Engineer: This site on an XRE family transcriptional regulator from the Microgenomates group mixes greasy side chains with acids and bases, and a minibinder has to accommodate them all.

The target sequence is: MNKQKLYTFDEDFKKRLEDPKFKKEWDKSEPERLLGHSLMEMIIKRKTDYKKLAKKTKISEETIGDIILGFTNPKLSLLKKLASSLDSKLVLRFE

The starting binder is: DIAERLEEIFERLQYPLTIEELEELIEMLEEILEEEEGEEGDLVADFIKKFIKLFRRMIKGLKKSEENEYRAYEAMKELYEFFRDFEEFMEEE

Modelled complex:
Amino acid sequence: MNKQKLYTFDEDFKKRLEDPKFKKEWDKSEPERLLGHSLMEMIIKRKTDYKKLAKKTKISEETIGDIILGFTNPKLSLLKKLASSLDSKLVLRFE
Amino acid sequence: DIAERLEEIFERLQYPLTIEELEELIEMLEEILEEEEGEEGDLVADFIKKFIKLFRRMIKGLKKSEENEYRAYEAMKELYEFFRDFEEFMEEE
């Protein structure tokens, strides 16, 4: 009989964060993840979508999607284009 | 109802996942995307594309390199967060 451990992804993820090498990579990617979520929130708030944003900025839908997922490190100039097209101000802080 | 079909897909997620399960879920998502995607932009289609991309990263992670493993955990974490965003979006609709 196959016994499967019942545990959630959250518990496994917390355990992985105890590994300093994993935690270092996770912390290092946080700005890209926060940027992606913030961009998606603004797209929803402005009642637009990837296709409309892509057409207005001449940035591909694939690139916009990758930024939103937090998987890429876009140039600041590209972020300025996105912010402008969303009638938004790009604000950066070091904390 | 697209929201109910997506909810059903996400309720089937169990951890740990297998490649076979992920491939099946991708097929279900691709079917929904084909029904939803038109010539005009559509945020629901955008969410579905995002979910397919995240599932594909999880498959890469299960093929076991250190880099792919990290990306699978990253993709799984992002999946839960974007699914919450999707649920909020659908409730406002």

Analyst: Every structure and outcome here is computed, not measured. The binder makes contact mainly through its third and fourth helices. Each mutant is compared with the incumbent, the best design so far.

Engineer: In helix 3, binder Asp46 rests against target Tyr50 and hydrogen-bonds to its backbone, close to the target's acidic Asp49 and Glu61. Does D46Q retain less predicted affinity than the incumbent?

Analyst: Yes, less, and no reliable pose emerges. Removing the like charge brings no reward, perhaps because the short aspartate suits that backbone bond.

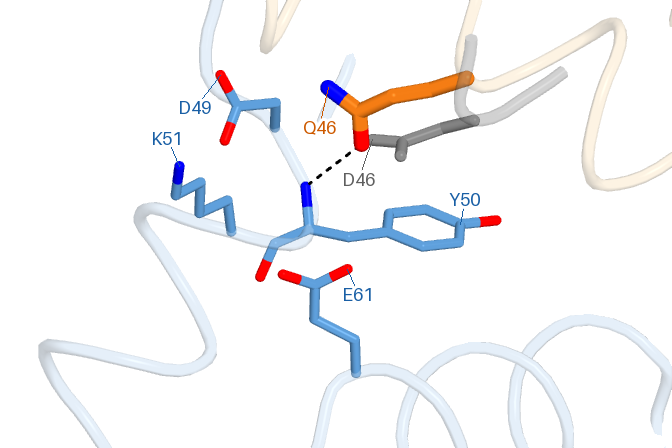
D46Q near target Asp49, Tyr50, Lys51 and Glu61, with the old side chain gray, the new one orange and target residues blue. Each close-up shows one of several predicted models, with close polar atoms joined by dashes; the description keeps to bonds found in a majority of the models.

Engineer: In helix 4, binder Tyr73 contacts target Phe9, Phe13, Arg16 and Phe22 and hydrogen-bonds to Asp12, while binder Lys77 meets Phe9 and Trp26. Does Y73F+K77D render the binder less effective?

Analyst: Yes, less effective in the prediction, with an uncertain placement. The lost hydroxyl or a carboxylate beside aromatic rings could be responsible.

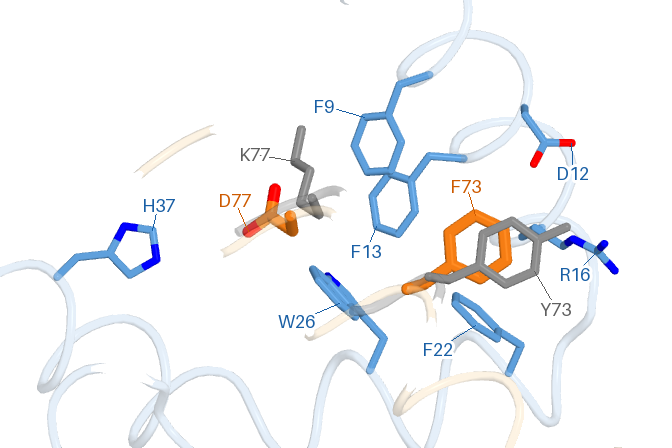
Y73F+K77D among target Phe9, Asp12, Phe13, Arg16, Phe22 and Trp26.

Engineer: Would D46W, replacing that aspartate beside target Tyr50, bind better or worse?

Analyst: Worse, as modelled, and without a dependable pose. A bulky indole may fit this polar spot poorly.

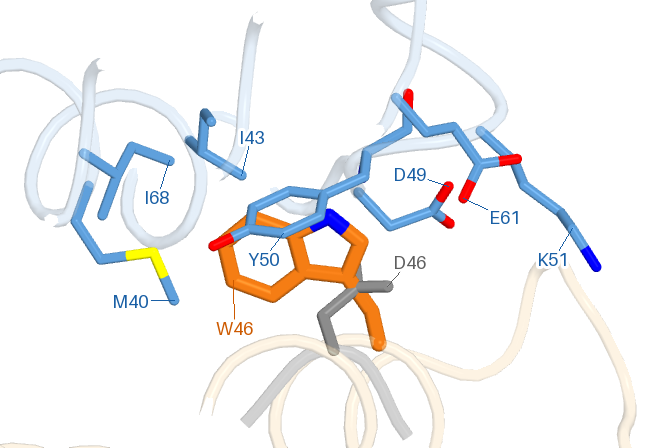
D46W laid onto the earlier pose, near target Asp49, Tyr50 and Glu61.

Engineer: Binder Phe47 in helix 3 lies against target Met40. Should I expect F47W to boost binding?

Analyst: No, expect a decline. The docking becomes uncertain, possibly because the larger ring lacks room.

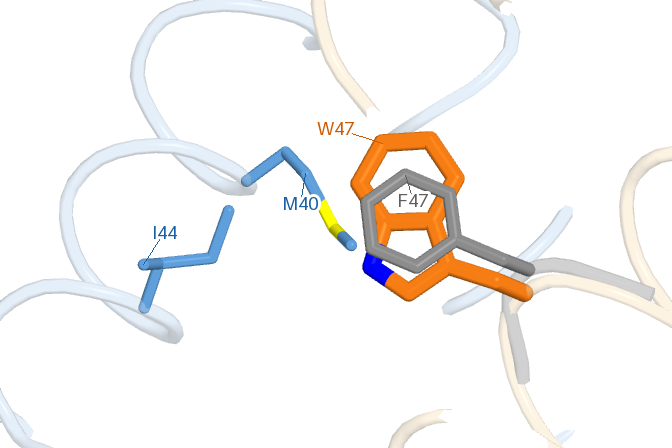
F47W laid onto the earlier pose, beside target Met40 and Ile44.

Engineer: Binder Leu54 touches target Leu69, binder Glu74 touches Trp26 and Phe71, and binder Ala75 has no lasting partner. Any binding penalty from L54Y+E74D+A75Q?

Analyst: Yes, a predicted penalty, with no trustworthy pose. Crowding by tyrosine or aspartate's shorter reach are possible causes.

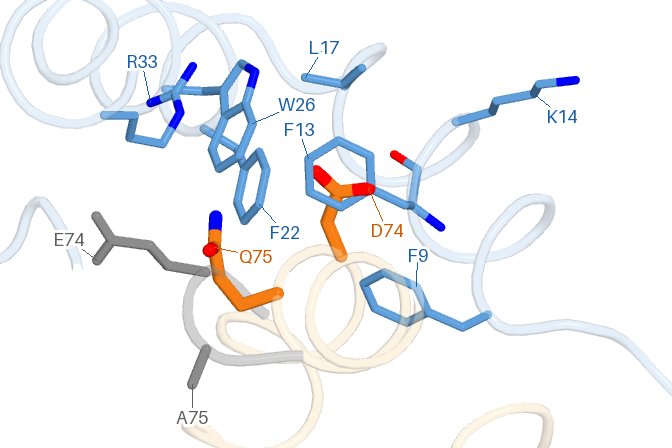
E74D+A75Q laid onto the earlier pose, near target Phe22, Trp26 and Arg33.

Engineer: Binder Lys53 pairs with target Glu62 and Asp66 and touches Leu69. Binder Tyr70 covers Phe22, Glu25 and Trp26, hydrogen-bonding to Ser29 and the Glu25 backbone. Does K53Q+Y70M retain less affinity?

Analyst: Yes, less is predicted, and the placement is unclear. Giving up salt bridges and an aromatic ring together leaves the blame unassigned.

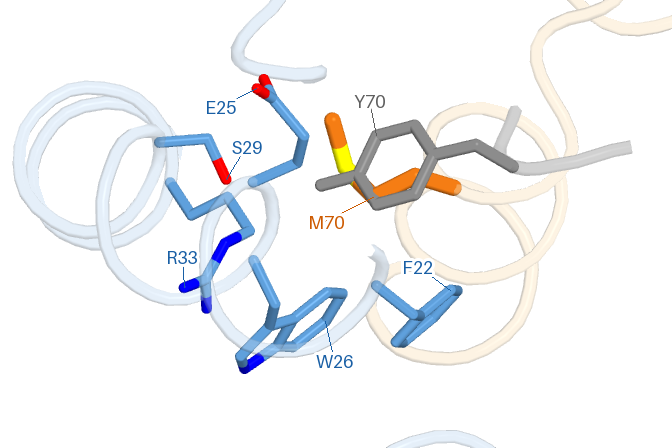
Y70M near target Phe22, Glu25, Trp26 and Ser29.

Engineer: Binder Asp42, in a loop, grazes target Asp49; binder Asp46 bonds to the Tyr50 backbone; and binder Arg57 leans on Phe71. Does D42E+D46T+R57K make binding less effective?

Analyst: Yes, by prediction, with no settled pose. This fits a preference for aspartate at binder position 46, though the other mutations may contribute.

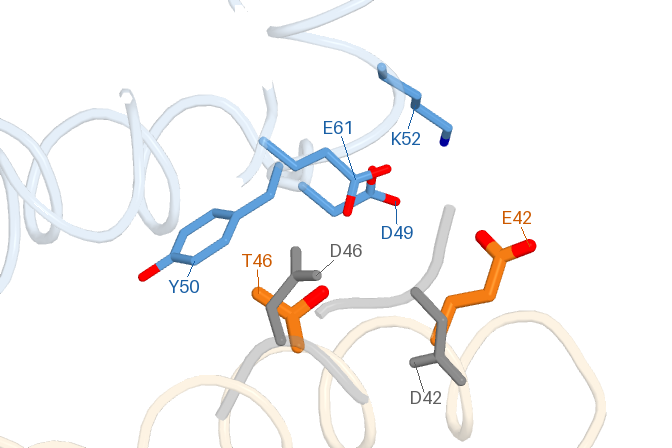
D46T+D42E near target Asp49, Tyr50, Lys52 and Glu61.

Engineer: Binder Arg71 in helix 4 has no steady contact with the target. Would R71E bind better or worse?

Analyst: Far better, as computed, and it becomes the incumbent. Glu71 has no steady partner either, but binder Glu74 gains a salt bridge to target Arg33 and a hydrogen bond to Ser29. Binder Lys50 reaches target Ile68, while binder Tyr15 leaves Phe9 and Asp12. The effect seems indirect: perhaps removing the nearby arginine frees Glu74 to engage the target.

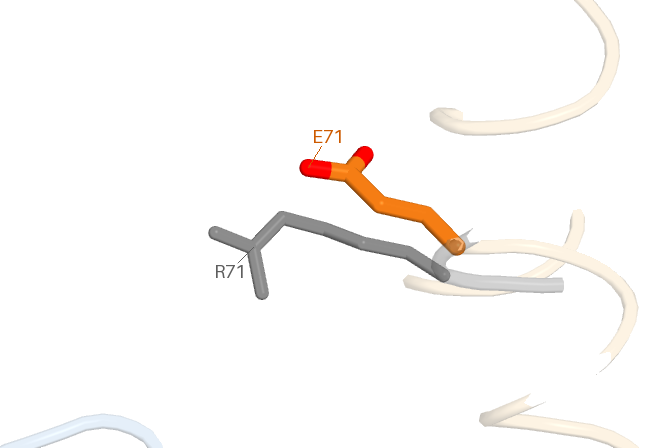
R71E, with no target residue close enough to be drawn.

Engineer: In helix 3, binder Leu43 contacts target Ile44 and Asp49, and binder Arg57 contacts Phe71. Should I expect a boost from L43E+R57P?

Analyst: No, expect a steep decline, with no credible pose. Glutamate would bring charge to a greasy contact beside an acid, and proline may disrupt the helix.

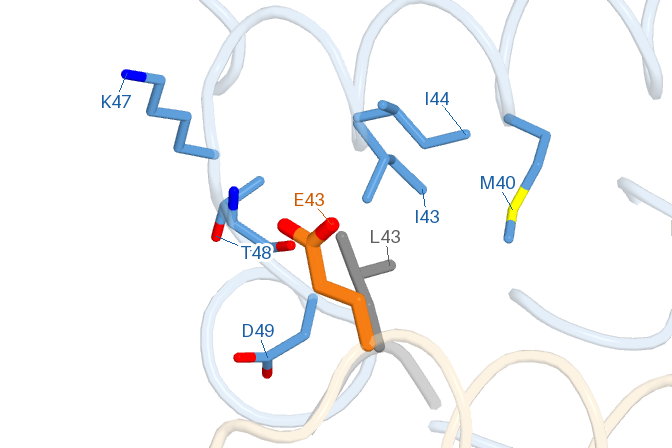
L43E laid onto the earlier pose, near target Met40, Ile43, Ile44 and Asp49.

Engineer: Binder Gly41, in a loop, brushes target Asp49, Lys51 and Lys52, while binder Tyr70 and Tyr73 cover the aromatic patch around Phe22. Any penalty from G41D+Y70Q+Y73V?

Analyst: Yes, a large predicted penalty, and the docking is unresolved. Losing both rings probably uncovers much of that patch, although the glycine could matter too.

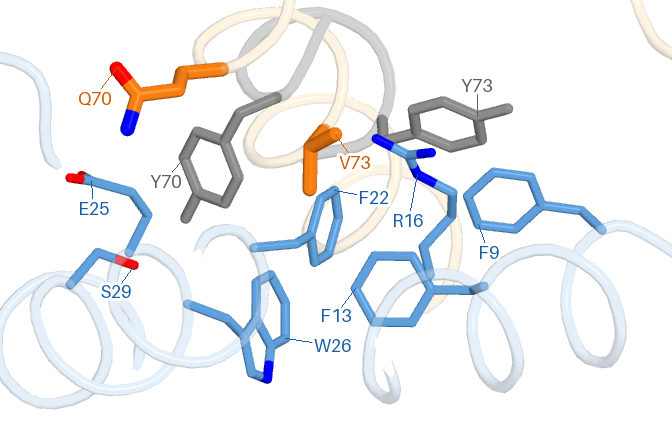
Y73V+Y70Q laid onto the earlier pose, near target Phe9, Phe13, Phe22 and Trp26.

Engineer: Binder Tyr15, in a loop, now lacks a steady partner. Does Y15K retain less affinity?

Analyst: Yes, far less in the prediction, with no reliable pose. The contacts do not explain this.

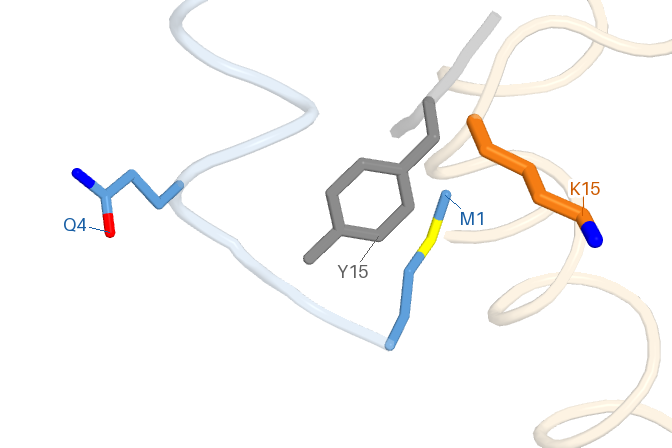
Y15K near target Met1 and Gln4.

Engineer: Binder Glu37 sits near target Glu61, and binder Gly41 skims Asp49, Lys51 and Lys52. Binder Lys50 touches Ile68 and Leu69 and bonds to the Ile68 backbone. Does E37A+G41E+K50E render the binder less effective?

Analyst: Yes, much less, as modelled. The pose shifts: Glu50 meets target Tyr50 instead, Ala37 and Glu41 hold nothing steadily, and salt bridges to target Glu61 and Glu62 disappear. An acid may be unwelcome near these acids, but its effect is not isolated.

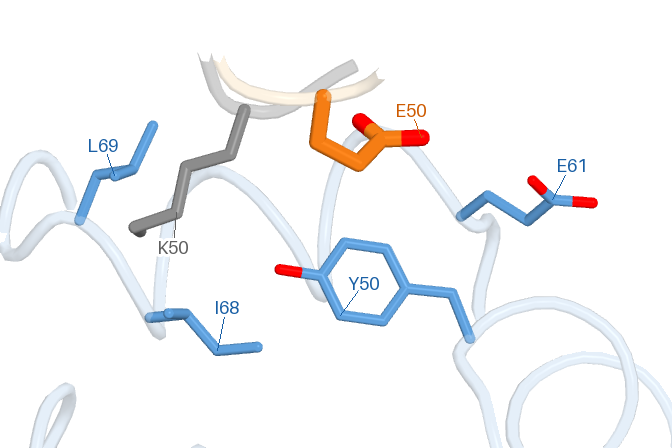
K50E near target Tyr50, Glu61, Ile68 and Leu69.

Engineer: Binder Lys50 still meets target Ile68 and Leu69, and binder Lys77 lies along Phe9, Phe13 and Trp26 while pairing with Asp10. Would K50L+K77F bind better or worse?

Analyst: Far better, by prediction, making it the incumbent. Leu50 and Phe77 keep those nonpolar partners, giving up the backbone bond and salt bridge. Hydrophobic side chains probably cover these surfaces without the cost of stripping water from a charge.

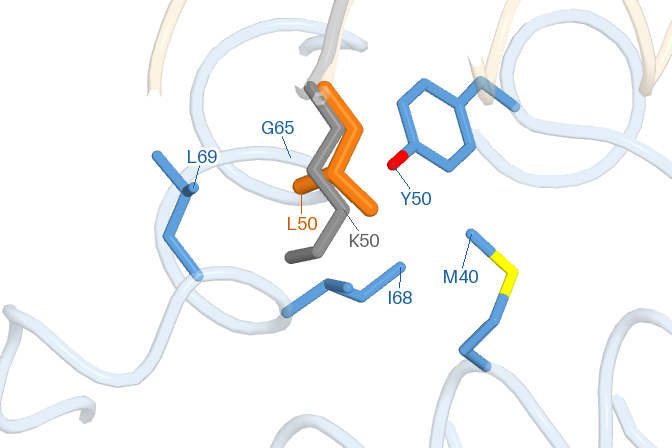
K50L near target Met40, Tyr50, Ile68 and Leu69.

Engineer: Binder Leu50 now nestles against target Ile68 and Leu69. Should I expect L50A to boost binding?

Analyst: No, expect about the same, so Leu50 stays. Alanine only grazes target Tyr50 and Leu69. Leucine's bulk thus seems dispensable, suggesting that the previous gain comes from Phe77, from removing Lys50, or both.

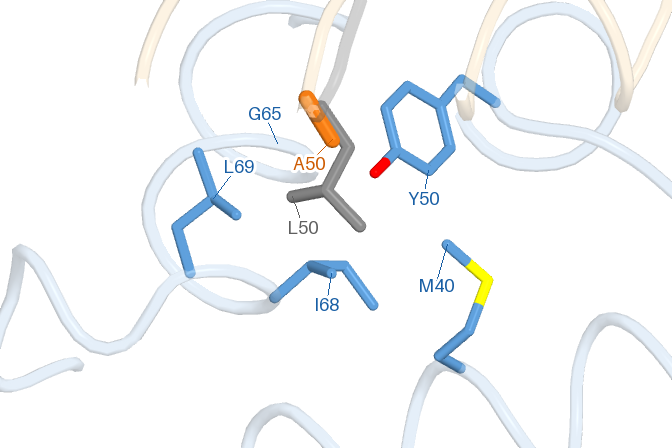
L50A near target Met40, Tyr50, Ile68 and Leu69.

Engineer: Binder Asp46 bonds to the target's Tyr50 backbone, binder Tyr73 spans Phe9, Asp12, Phe13, Arg16 and Phe22, and binder Tyr80 touches Phe9. Any penalty from D46Q+Y73R+Y80G?

Analyst: Yes, a large computed penalty, and the pose moves. Gln46 keeps the backbone bond and adds one to target Asp49. Arg73 touches Phe22 and the like-charged Arg16, while Gly80 loses contact. Uncovering Phe9 and putting glycine in a helix may both hurt, and D46Q is already unfavorable alone.

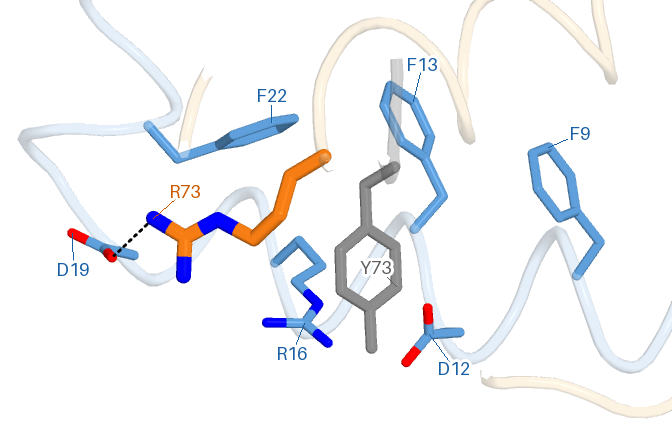
Y73R near target Phe9, Asp12, Phe13, Arg16 and Phe22.

Engineer: Binder Phe82 in helix 4 sits against target His37, Met40 and Ile68. Does F82N retain less affinity?

Analyst: Yes, less is predicted. Asparagine makes only glancing contact with target His37, Ile68 and Leu69, and is likely too small and polar for this patch.

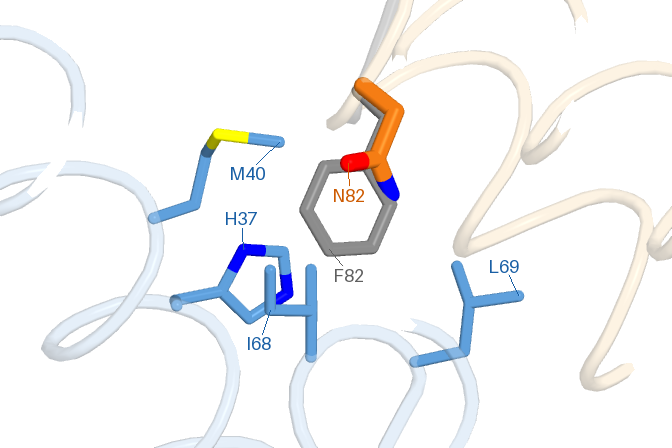
F82N among target His37, Met40, Ile68 and Leu69.

Engineer: Binder Tyr15 brushes target Lys5. In helix 4, binder Arg84 has no steady partner and Asp85 grazes target His37. Does Y15K+R84Q+D85M make binding less effective?

Analyst: No, more effective in the prediction, and it becomes the incumbent. Met85 reaches target His37, Met40, Glu41 and Ile44, while Lys15 and Gln84 make no lasting contact. Methionine plausibly extends the hydrophobic interface and removes an acid near Glu41, though no mutant isolates it. Y15K is carried along despite its earlier poor showing, so context may matter.

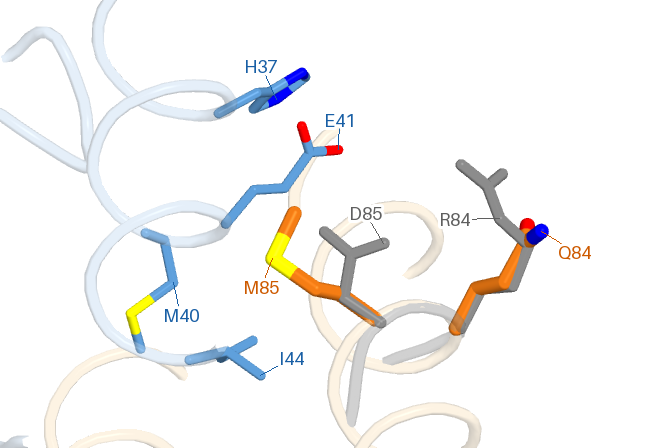
D85M+R84Q near target His37, Met40, Glu41 and Ile44.

Engineer: Binder Glu11 in helix 1 has no steady partner. Binder Tyr73 contacts target Phe9, Phe13 and Phe22 and hydrogen-bonds to Asp12 and Arg16. Would E11N+Y73R bind better or worse?

Analyst: Neither; it is predicted about the same, and the incumbent stays. Asn11 remains unengaged. Arg73 forms a salt bridge with target Asp12 and lies along Phe13, Arg16 and Phe22, perhaps compensating for the ring. Y73R therefore need not be what harms the earlier triple mutant.

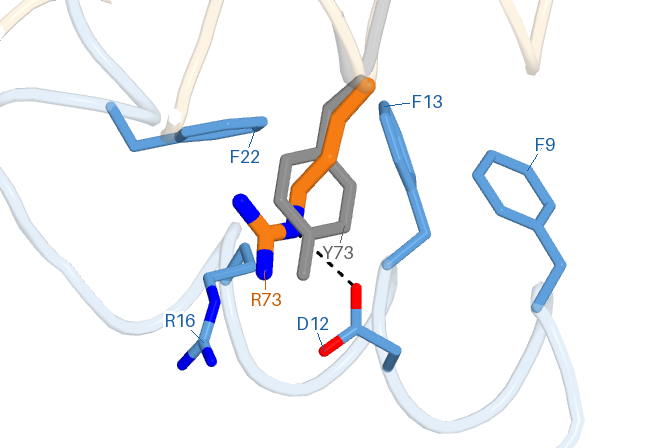
Y73R beside target Phe9, Asp12, Phe13, Arg16 and Phe22.

Engineer: Which design comes out best, and what does this target want?

Analyst: The best carries Y15K+K50L+R71E+K77F+R84Q+D85M, with a confidently modelled interface and far better predicted binding than the start.

Its sequence is: DIAERLEEIFERLQKPLTIEELEELIEMLEEILEEEEGEEGDLVADFIKLFIKLFRRMIKGLKKSEENEYEAYEAMFELYEFFQMFEEFMEEE

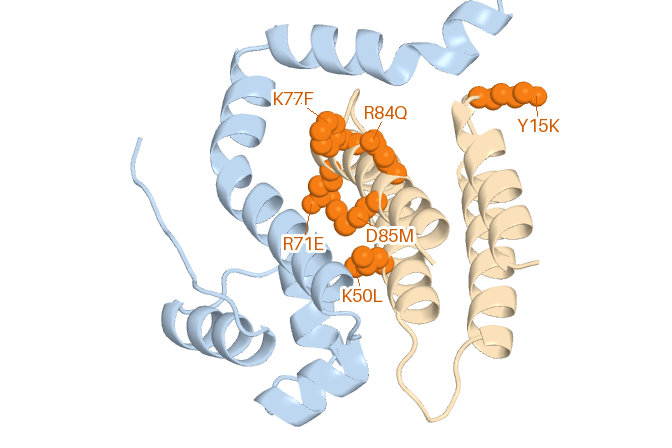
The final complex, with the target pale blue, the binder pale orange and side chains that differ from the start as orange spheres.

Analyst: The predictions favor nonpolar cover on both of the target's patches. Binder Tyr70, Tyr73, Phe77 and Tyr80 cover the aromatic one around target Phe9, Phe22 and Trp26; arginine can serve at 73, seemingly by combining reach with a bond to Asp12. Binder Leu43, Phe47, Phe82 and Met85 cover the stretch around target Met40 and Ile44, while binder position 50 accepts leucine or alanine beside Leu69.

Around these patches, they favor binder Asp46 at the target's Tyr50 backbone and Glu71 just off the interface, and they retain binder Lys49, Lys53 and Glu74 opposite target Glu61, Asp66 and Arg33. They disfavor tryptophan at binder positions 46 and 47 and asparagine at 82. Less certainly, since these come only in combinations, they argue against acids at 43, 50 and 77 and against proline or glycine within the contact helices.